The target is methylmalonyl-CoA epimerase from a Marinimicrobia bacterium.

Target sequence: MNKNFKILKIDHVAIAVNSLEETRKIYSLLGMNIGHVENVITENVDVLKIHPDSNEHTIELLEPNSIESSVHKFLNKKGQGLHHIALEVDNIYNAIDYLVENNIQVIYSPPQKGADNKLITFIHPNCTSGVLIELCQSA

Starting design, a 90-residue minibinder: GEKERRIAWLEYLILVDEFFLEKAQGYLIRLKVEVEEQKRRIAAGAEDRAEGEQKLRDAKQAIVDTKAMIVAIKAEIAQLKAELAAVKAS

Backbone model:
Amino acid sequence: MNKNFKILKIDHVAIAVNSLEETRKIYSLLGMNIGHVENVITENVDVLKIHPDSNEHTIELLEPNSIESSVHKFLNKKGQGLHHIALEVDNIYNAIDYLVENNIQVIYSPPQKGADNKLITFIHPNCTSGVLIELCQSA
Amino acid sequence: GEKERRIAWLEYLILVDEFFLEKAQGYLIRLKVEVEEQKRRIAAGAEDRAEGEQKLRDAKQAIVDTKAMIVAIKAEIAQLKAELAAVKAS
Repeated sequence: MNKNFKILKIDHVAIAVNSLEETRKIYSLLGMNIGHVENVITENVDVLKIHPDSNEHTIELLEPNSIESSVHKFLNKKGQGLHHIALEVDNIYNAIDYLVENNIQVIYSPPQKGADNKLITFIHPNCTSGVLIELCQSA
Repeated sequence: GEKERRIAWLEYLILVDEFFLEKAQGYLIRLKVEVEEQKRRIAAGAEDRAEGEQKLRDAKQAIVDTKAMIVAIKAEIAQLKAELAAVKAS
């Protein structure tokens, strides 16, 4: 099987937090570019995007805005911390095909369209030593 | 011990699947809005008709696929919860 895709960069690291306002303080102190709070109603979270000067990588802080949020459940069980890592890929369909051919479980096949007009899928945590990994492609 | 590690692993897998379920359900909501918006664009003649109709078919197909995925994720969550209960009872 020929590998016909490239992992281009770490697109974002998502961190589950109890408070966007408290957690943003260290990133603001470091001089990073702090976005605005975005309420993502369909996913029951408030999101704050944070970028380095290069603007190539994103830290996403996730604060649940409902007790029904999966992030709320994560915080209750695991506490604050790393929720997932997203890798940008140039060809998500080729990446999915390659992973499936190599017996790696992929959650979304075909990939889903995300809120940022990106195609996304996830690698099952049993294949990543328990790290939730997203693959994403800009549309 | 081993039992405690198994419980923690199952609980994590459930949390992950609940995250996937929530994202898929959110996507489904957005797709339904997209379908209605695309119907209005077709009715208004806002774009090439053939291209507009293809976009509508694609959005409808994505709804079908996403609904099937939601059913599958829900079934996996139910299986994991049953396994968790069995391990806790052992």

All structures and outcomes here come from computation, and none has been measured.

Trial 1 makes three edits in the binder's first helix: E to Y at position 22, K to N at position 23 and Y to T at position 27. The variant will presumably bind more weakly than the starting design, which remains the running best. Originally, binder E22 hydrogen-bonds to target N44 and S70, binder K23 forms a salt bridge with target E43, and binder Y27 lies against target Q112 and K113. The variant cannot be placed reliably on the target, so its contacts are unknown, and no single edit can be blamed.

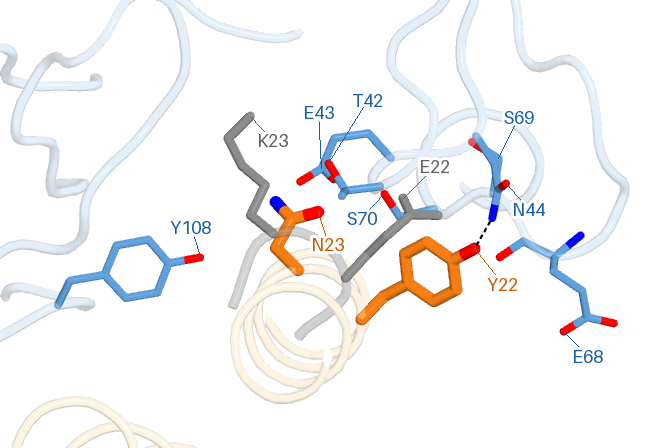
E to Y at position 22 and K to N at position 23 near target E43, N44 and S70, with old side chains gray, new ones orange and target residues blue. The close-ups each come from a single predicted structure, whose polar contacts are dashed; the text follows the consensus of the predictions, so the two can differ.

Trial 2 changes K to M at position 23. Modelled with the target, this variant is seemingly a weaker binder. The lysine pairs with target E43 and rests against target F122; with methionine, the binding arrangement is uncertain. Methionine keeps a long, flexible chain but has no charged tip, which suggests that greasy contact alone is not enough here.

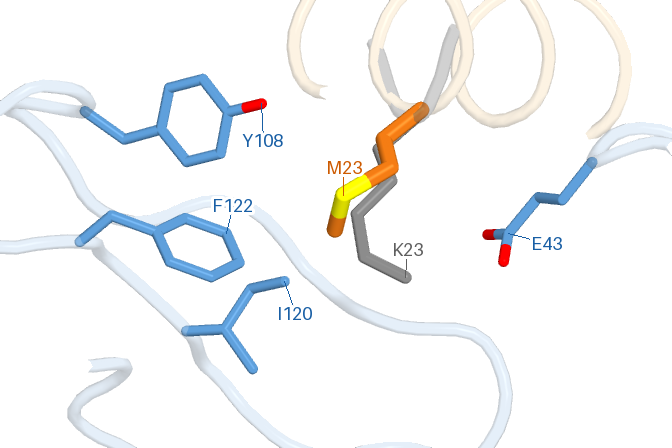
K to M at position 23, overlaid on the earlier pose, near target E43 and F122.

Trial 3 combines E to W at position 11, F to L at position 19 and A to H at position 24. The variant probably binds worse, according to the prediction. In the running best, binder E11 pairs with target K77, binder F19 nestles among target S70, H83, F122 and L132, and binder A24 only grazes target Q112. No dependable complex emerges after the edits. Leucine may underfill the space of the phenyl ring, but the other edits could equally be responsible.

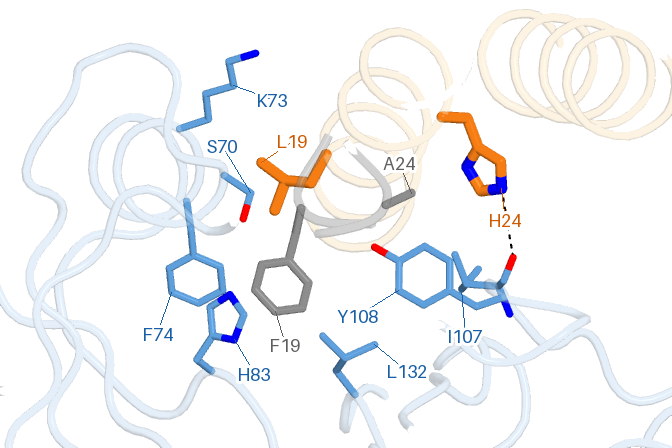
F to L at position 19 and A to H at position 24, with target S70, H83, Y108 and L132.

Trial 4 changes I to N at position 73, in the binder's second helix. The computed result is weaker binding. The isoleucine has no consistent contact with the target, and the variant has no trustworthy pose, so contacts do not explain the loss. One possibility is that a hydrophobic residue here helps hold the binder's helices together.

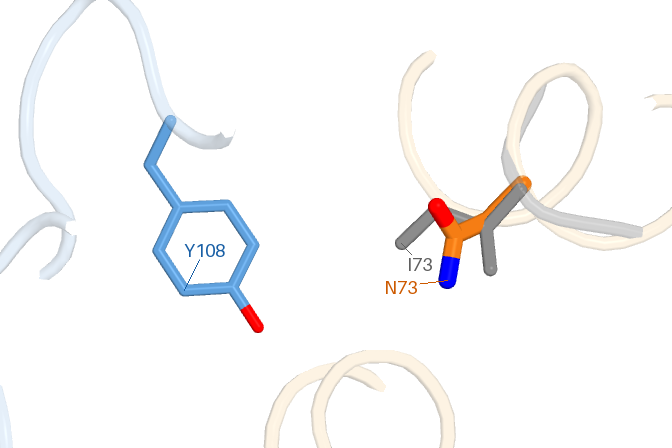
I to N at position 73, overlaid on the earlier pose, with target Y108.

Trial 5 changes E to N at position 22. This variant is expected to bind more weakly than the running best. The glutamate touches target E43 and hydrogen-bonds to target N44 and S70, including the serine's backbone. Asparagine is shorter and neutral and may fail to reproduce those bonds, although the variant's placement is too uncertain to confirm this.

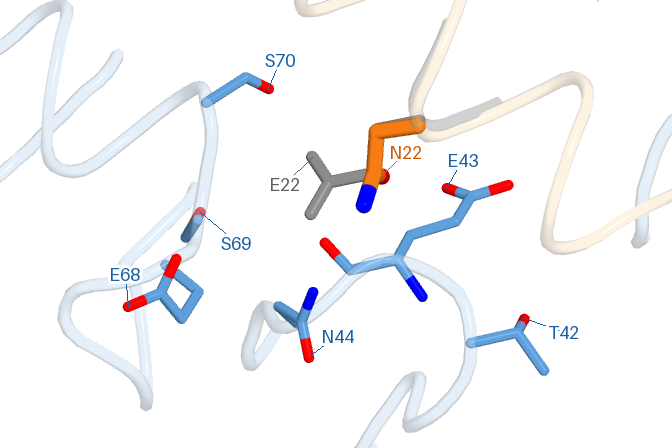
E to N at position 22, overlaid on the earlier pose, near target E43, N44 and S70.

Trial 6 changes E to M at position 11. In the model, the variant appears to be a weaker binder. The glutamate forms a salt bridge with target K77, which uncharged methionine cannot do, and no reliable pose is found. A reasonable inference is that negative charge is useful on this part of the first helix.

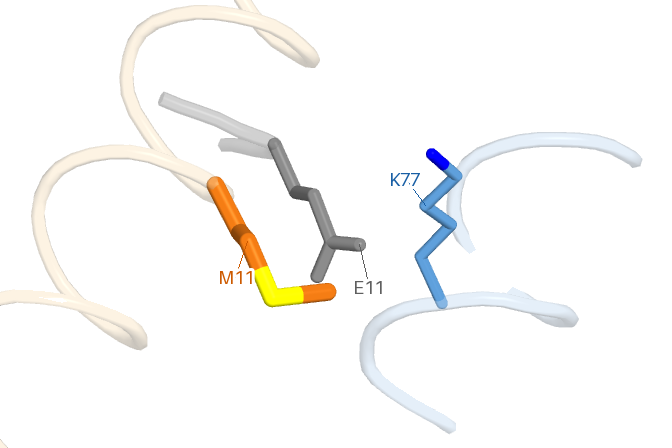
E to M at position 11, with target K77.

Trial 7 changes E to K at position 11. The prediction is that it probably binds worse. Again the complex is poorly defined, but the edit would replace attraction to target K77 with a like charge. Both a neutral and a positive replacement have now lost to the acid, so the starting design stays the running best.

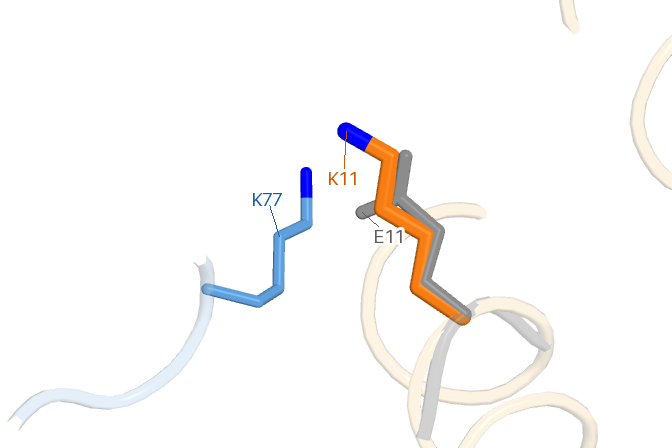
E to K at position 11, overlaid on the earlier pose, with target K77.

Trial 8 changes M to D at position 69, in the second helix. The computation gives far tighter binding, and the edit is carried forward. Methionine only brushes target I107, S109, P110 and Q112, whereas aspartate settles against target Y108. A short, polar side chain may fit beside this target loop better than a long, flexible one, though the modest change in contacts does not fully explain so large a gain.

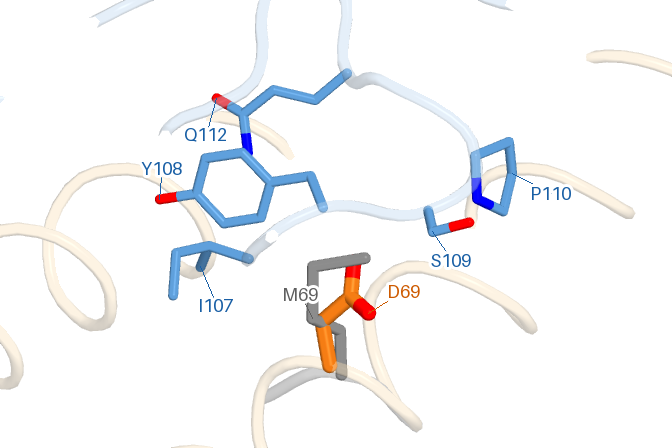
M to D at position 69, beside target I107, Y108, S109, P110 and Q112.

Trial 9 changes D to I at position 69. The variant is expected to bind far more weakly than the new running best. The aspartate sits against target Y108, while the isoleucine variant finds no convincing position on the target. Both hydrophobic residues seen here fare much worse than aspartate, which suggests a preference for its polarity, its charge or its compact shape. Binder D69 stays.

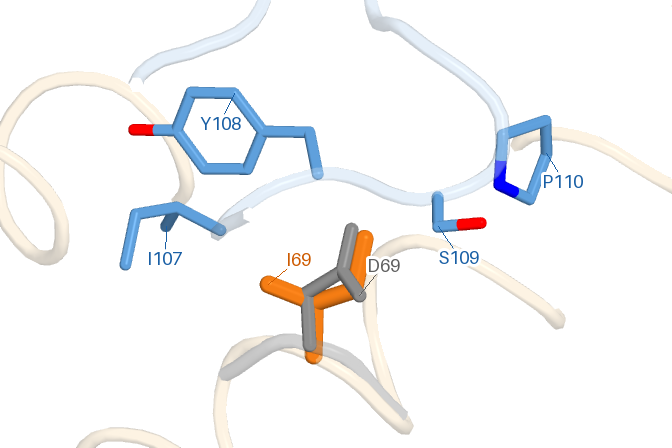
D to I at position 69, overlaid on the earlier pose, near target Y108 and P110.

Trial 10 changes V to L at position 16. Modelled in the complex, the variant seems no different as a binder. Both side chains touch target P125 and L132, and nearby binder Y12 loses its contact with target P125. The extra carbon reaches no new partner, and the edit is not kept.

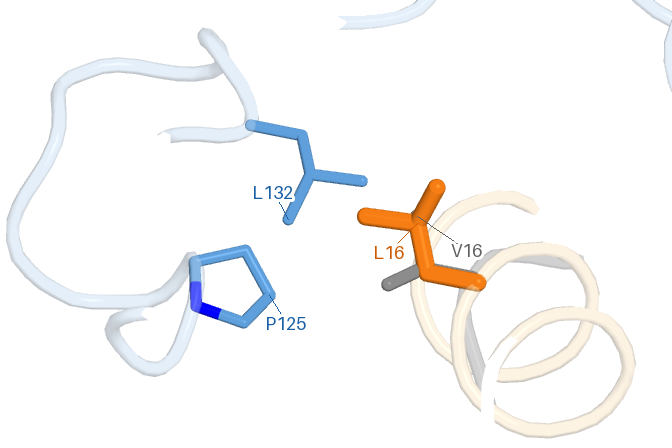
V to L at position 16, with target P125 and L132.

Trial 11 combines W to S at position 9, F to H at position 19 and Y to E at position 27. The variant is predicted to bind far worse. Before the edits, binder W9 covers target P125, N126 and G130, binder F19 meets target H83, F122 and L132, and binder Y27 leans on target Q112 and K113. Afterwards no pose can be trusted. Making these aromatic residues smaller or more polar plausibly removes buried surface all along the helix, but their separate shares are unknown.

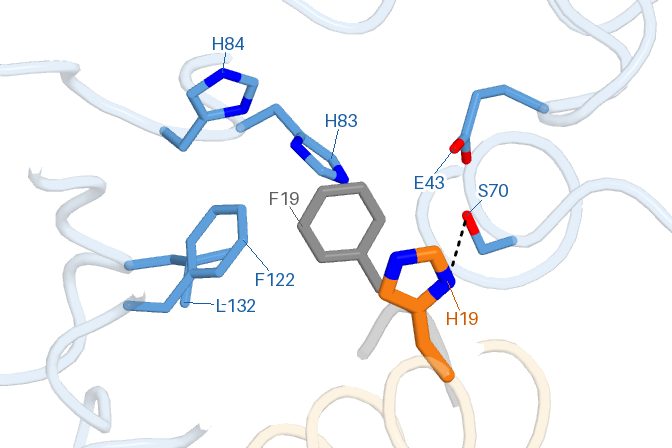
F to H at position 19, among target H83, H84, F122 and L132.

Trial 12 changes K to R at position 23. Binding is computed to be tighter, and this becomes the running best. Arginine keeps the salt bridge to target E43 but gives up the lysine's contact with target F122. Elsewhere, binder F19 gains contact with target S70, and binder F20 with target P125. In exchange, binder L15 loses target K78, binder E22 no longer touches target E43, and binder R30 loses its salt bridge to that glutamate. Arginine's broad, flat charged group may seat the helix more favorably, but these mixed changes offer no simple explanation.

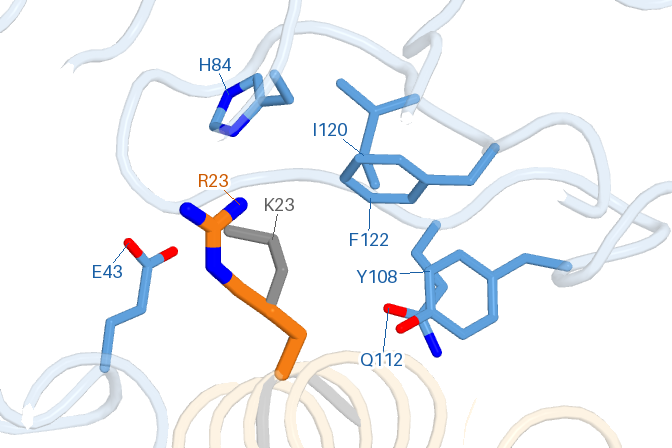
K to R at position 23, near target E43, Y108 and F122.

Trial 13 changes D to F at position 65, in the second helix. Predicted binding is on par with the running best. Either residue touches target P110, and binder L15 loses contact with target K77 in the variant. Aromatic rings often stack well on proline, but that brings no evident benefit here, and the aspartate is retained.

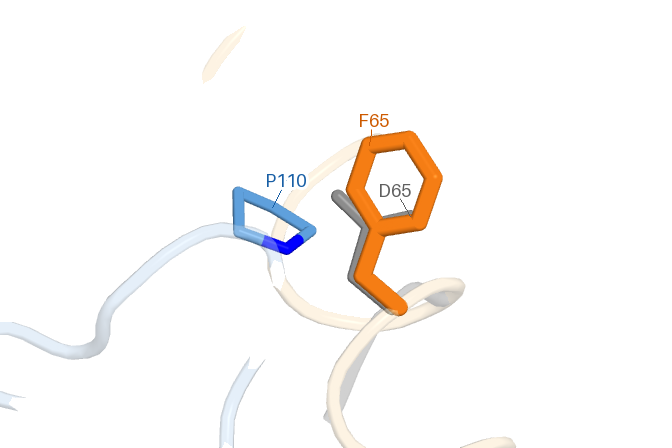
D to F at position 65, with target P110.

Trial 14 combines L to Q at position 13, E to A at position 22 and Y to N at position 27. As modelled, the variant is seemingly a far weaker binder. In the running best, binder L13 touches target P125, binder E22 hydrogen-bonds to target N44 and S70, and binder Y27 lies along target Q112 and K113, bonding to the latter's backbone. The variant has no well-defined pose. Both nonpolar contact and hydrogen bonding are put at risk, and the trial cannot separate them.

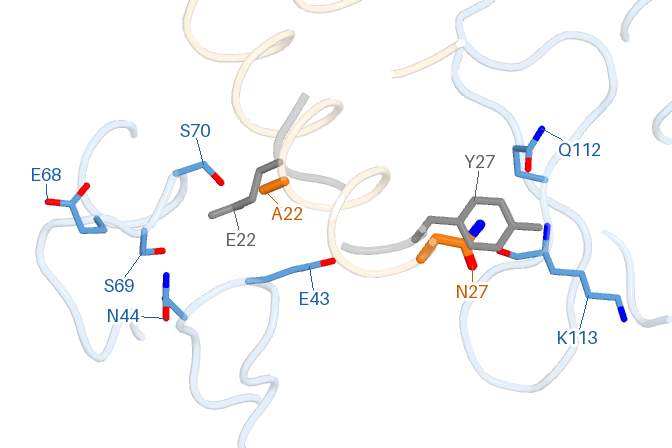
E to A at position 22 and Y to N at position 27, with target N44, S70, Q112 and K113.

Trial 15 changes E to D at position 11. The variant probably binds about equally, by the prediction, and is not kept. Glutamate reaches target K77, whereas the shorter aspartate makes no lasting contact with the target. The direct salt bridge therefore looks dispensable. Taken with the methionine and lysine results, this suggests that negative charge in the neighborhood matters more than exact pairing, although those trials used an earlier design.

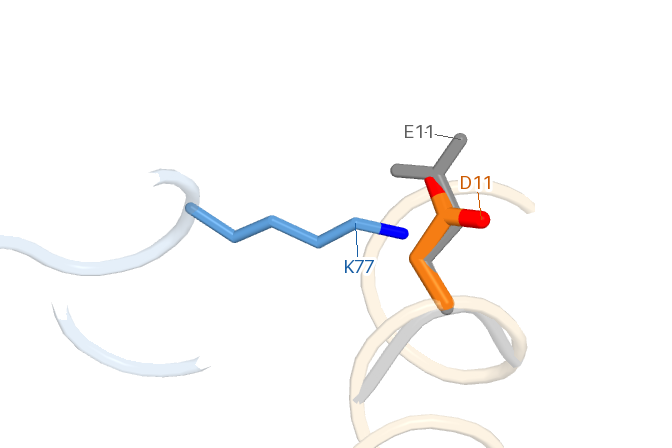
E to D at position 11, with target K77.

Trial 16 combines L to Q at position 15, F to W at position 19 and A to L at position 24. The computed outcome is far weaker binding. Beforehand, binder L15 rests against target K73, F74 and K77, binder F19 fits among target S70, H83, F122 and L132, and binder A24 skims target Y108 and Q112. The new contacts cannot be read with confidence. Glutamine may spoil a nonpolar contact, or the larger tryptophan and leucine may crowd the interface.

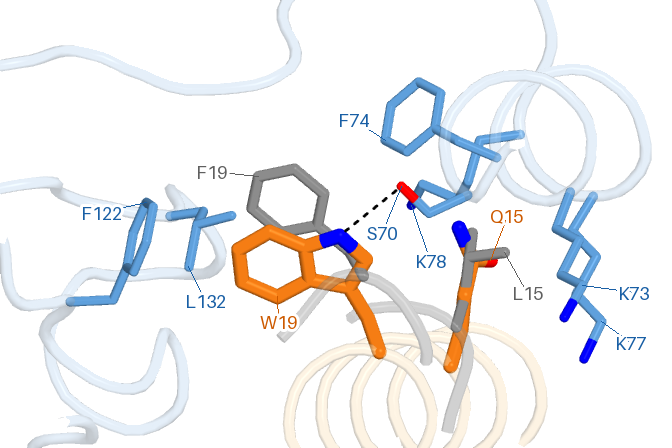
F to W at position 19 and L to Q at position 15, near target K73, F74, F122 and L132.

Trial 17 combines V to S at position 16, D to M at position 17 and F to V at position 20. The variant is expected to bind more strongly than the running best, and all three edits are carried forward. Binder S16 keeps the valine's contacts with target P125 and L132. Binder M17 reaches target I107, H124 and P125, where aspartate had no stable partner. Binder V20 retains target I107, F122 and L132 and a backbone hydrogen bond to target Y108, while trading contact with target P125 for packing against that tyrosine.

Nearby, binder Y12 gains hydrogen bonds to target T128 and to the backbone of target P125 and V131. Binder W9 loses target P125 and G130 and its hydrogen bond to target N126. The methionine's new nonpolar contact is an attractive explanation, perhaps helped by smaller neighbors, but no edit is tested alone and the credit belongs to the set.

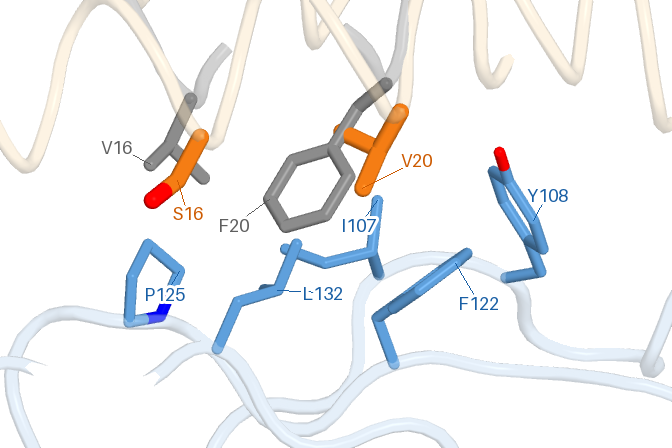
F to V at position 20 and V to S at position 16, with target I107, Y108, F122, P125 and L132.

Trial 18 changes R to E at position 23. In the modelled complex, the variant appears to bind no differently. Arginine forms salt bridges with target E43 and E134. Glutamate still touches target E43 but puts like charges together, and binder D69 loses a hydrogen bond to target Q112. These contacts do not explain why the reversal is tolerated, and they caution against treating positive charge here as essential. Arginine stays.

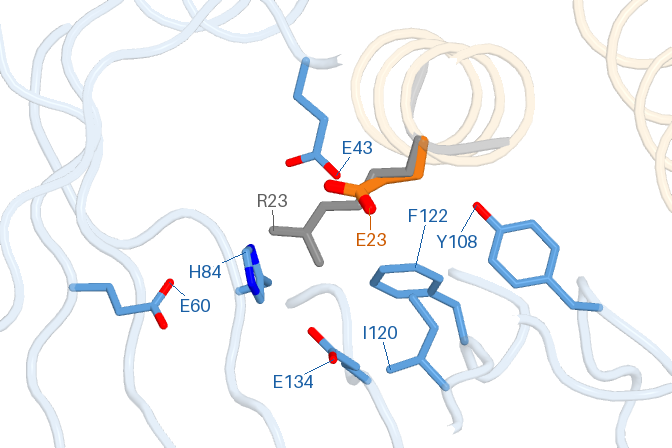
R to E at position 23, near target E43, E60 and E134.

Trial 19 changes E to S at position 22. The variant is predicted to bind about equally and is not kept. Glutamate hydrogen-bonds to target N44 and S70, while serine makes only glancing contact with target T42, E43 and S70. Binder R23 gains contact with target F122. Asparagine at position 22 was a setback in the starting design, so either serine is easier to accommodate or the improved interface depends less on this position.

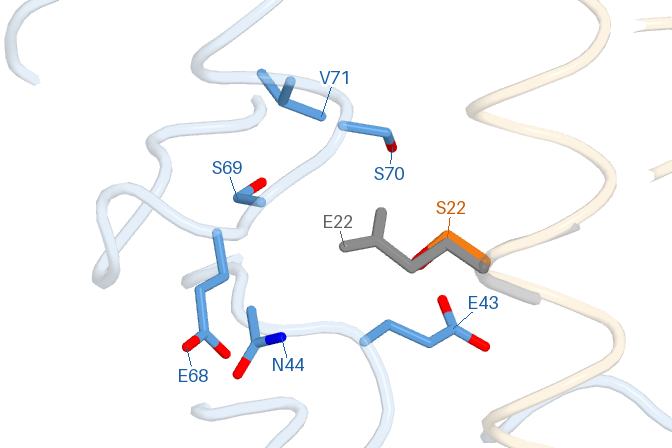
E to S at position 22, near target E43, N44 and S70.

The overall best is the design from trial 17: GEKERRIAWLEYLILSMEFVLERAQGYLIRLKVEVEEQKRRIAAGAEDRAEGEQKLRDAKQAIVDTKADIVAIKAEIAQLKAELAAVKAS

It carries V to S at position 16, D to M at position 17, F to V at position 20, K to R at position 23 and M to D at position 69. It is predicted to bind far better than the starting design, and its interface is modelled with confidence.

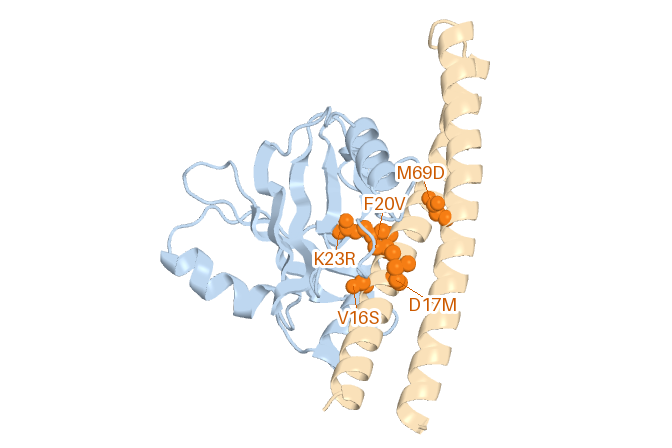
The whole final complex, with the target pale blue, the binder pale orange and side chains that differ from the start as orange spheres.

The predictions favor a binder whose first helix lays a largely nonpolar face on the target. Binder L15 meets target F74, binder F19 sits by target H83, F122 and L132, and the binder set S16, M17 and V20 covers the surface around target I107, P125 and L132. On either side, binder Y12 hydrogen-bonds to the target loop around T128, and binder Y27 lies against target Q112 and K113. On the second helix, the clearest preference is aspartate at binder position 69, beside target Y108.

Around this core, the predictions favor an acid at binder position 11, near target K77, and arginine over lysine at binder position 23, near target E43. In the final design, glutamate is tolerated at position 23, as is serine in place of the hydrogen-bonding glutamate at position 22. Extra bulk at binder positions 16 and 65 brings no predicted gain.

The binder residues that the predictions disfavor are methionine or isoleucine at 69, methionine or lysine at 11, methionine at 23, and asparagine at 22 or 73. Every variant that replaces binder L15, F19 or Y27 is also predicted to bind worse, so keeping them is prudent, although each was changed only alongside other edits.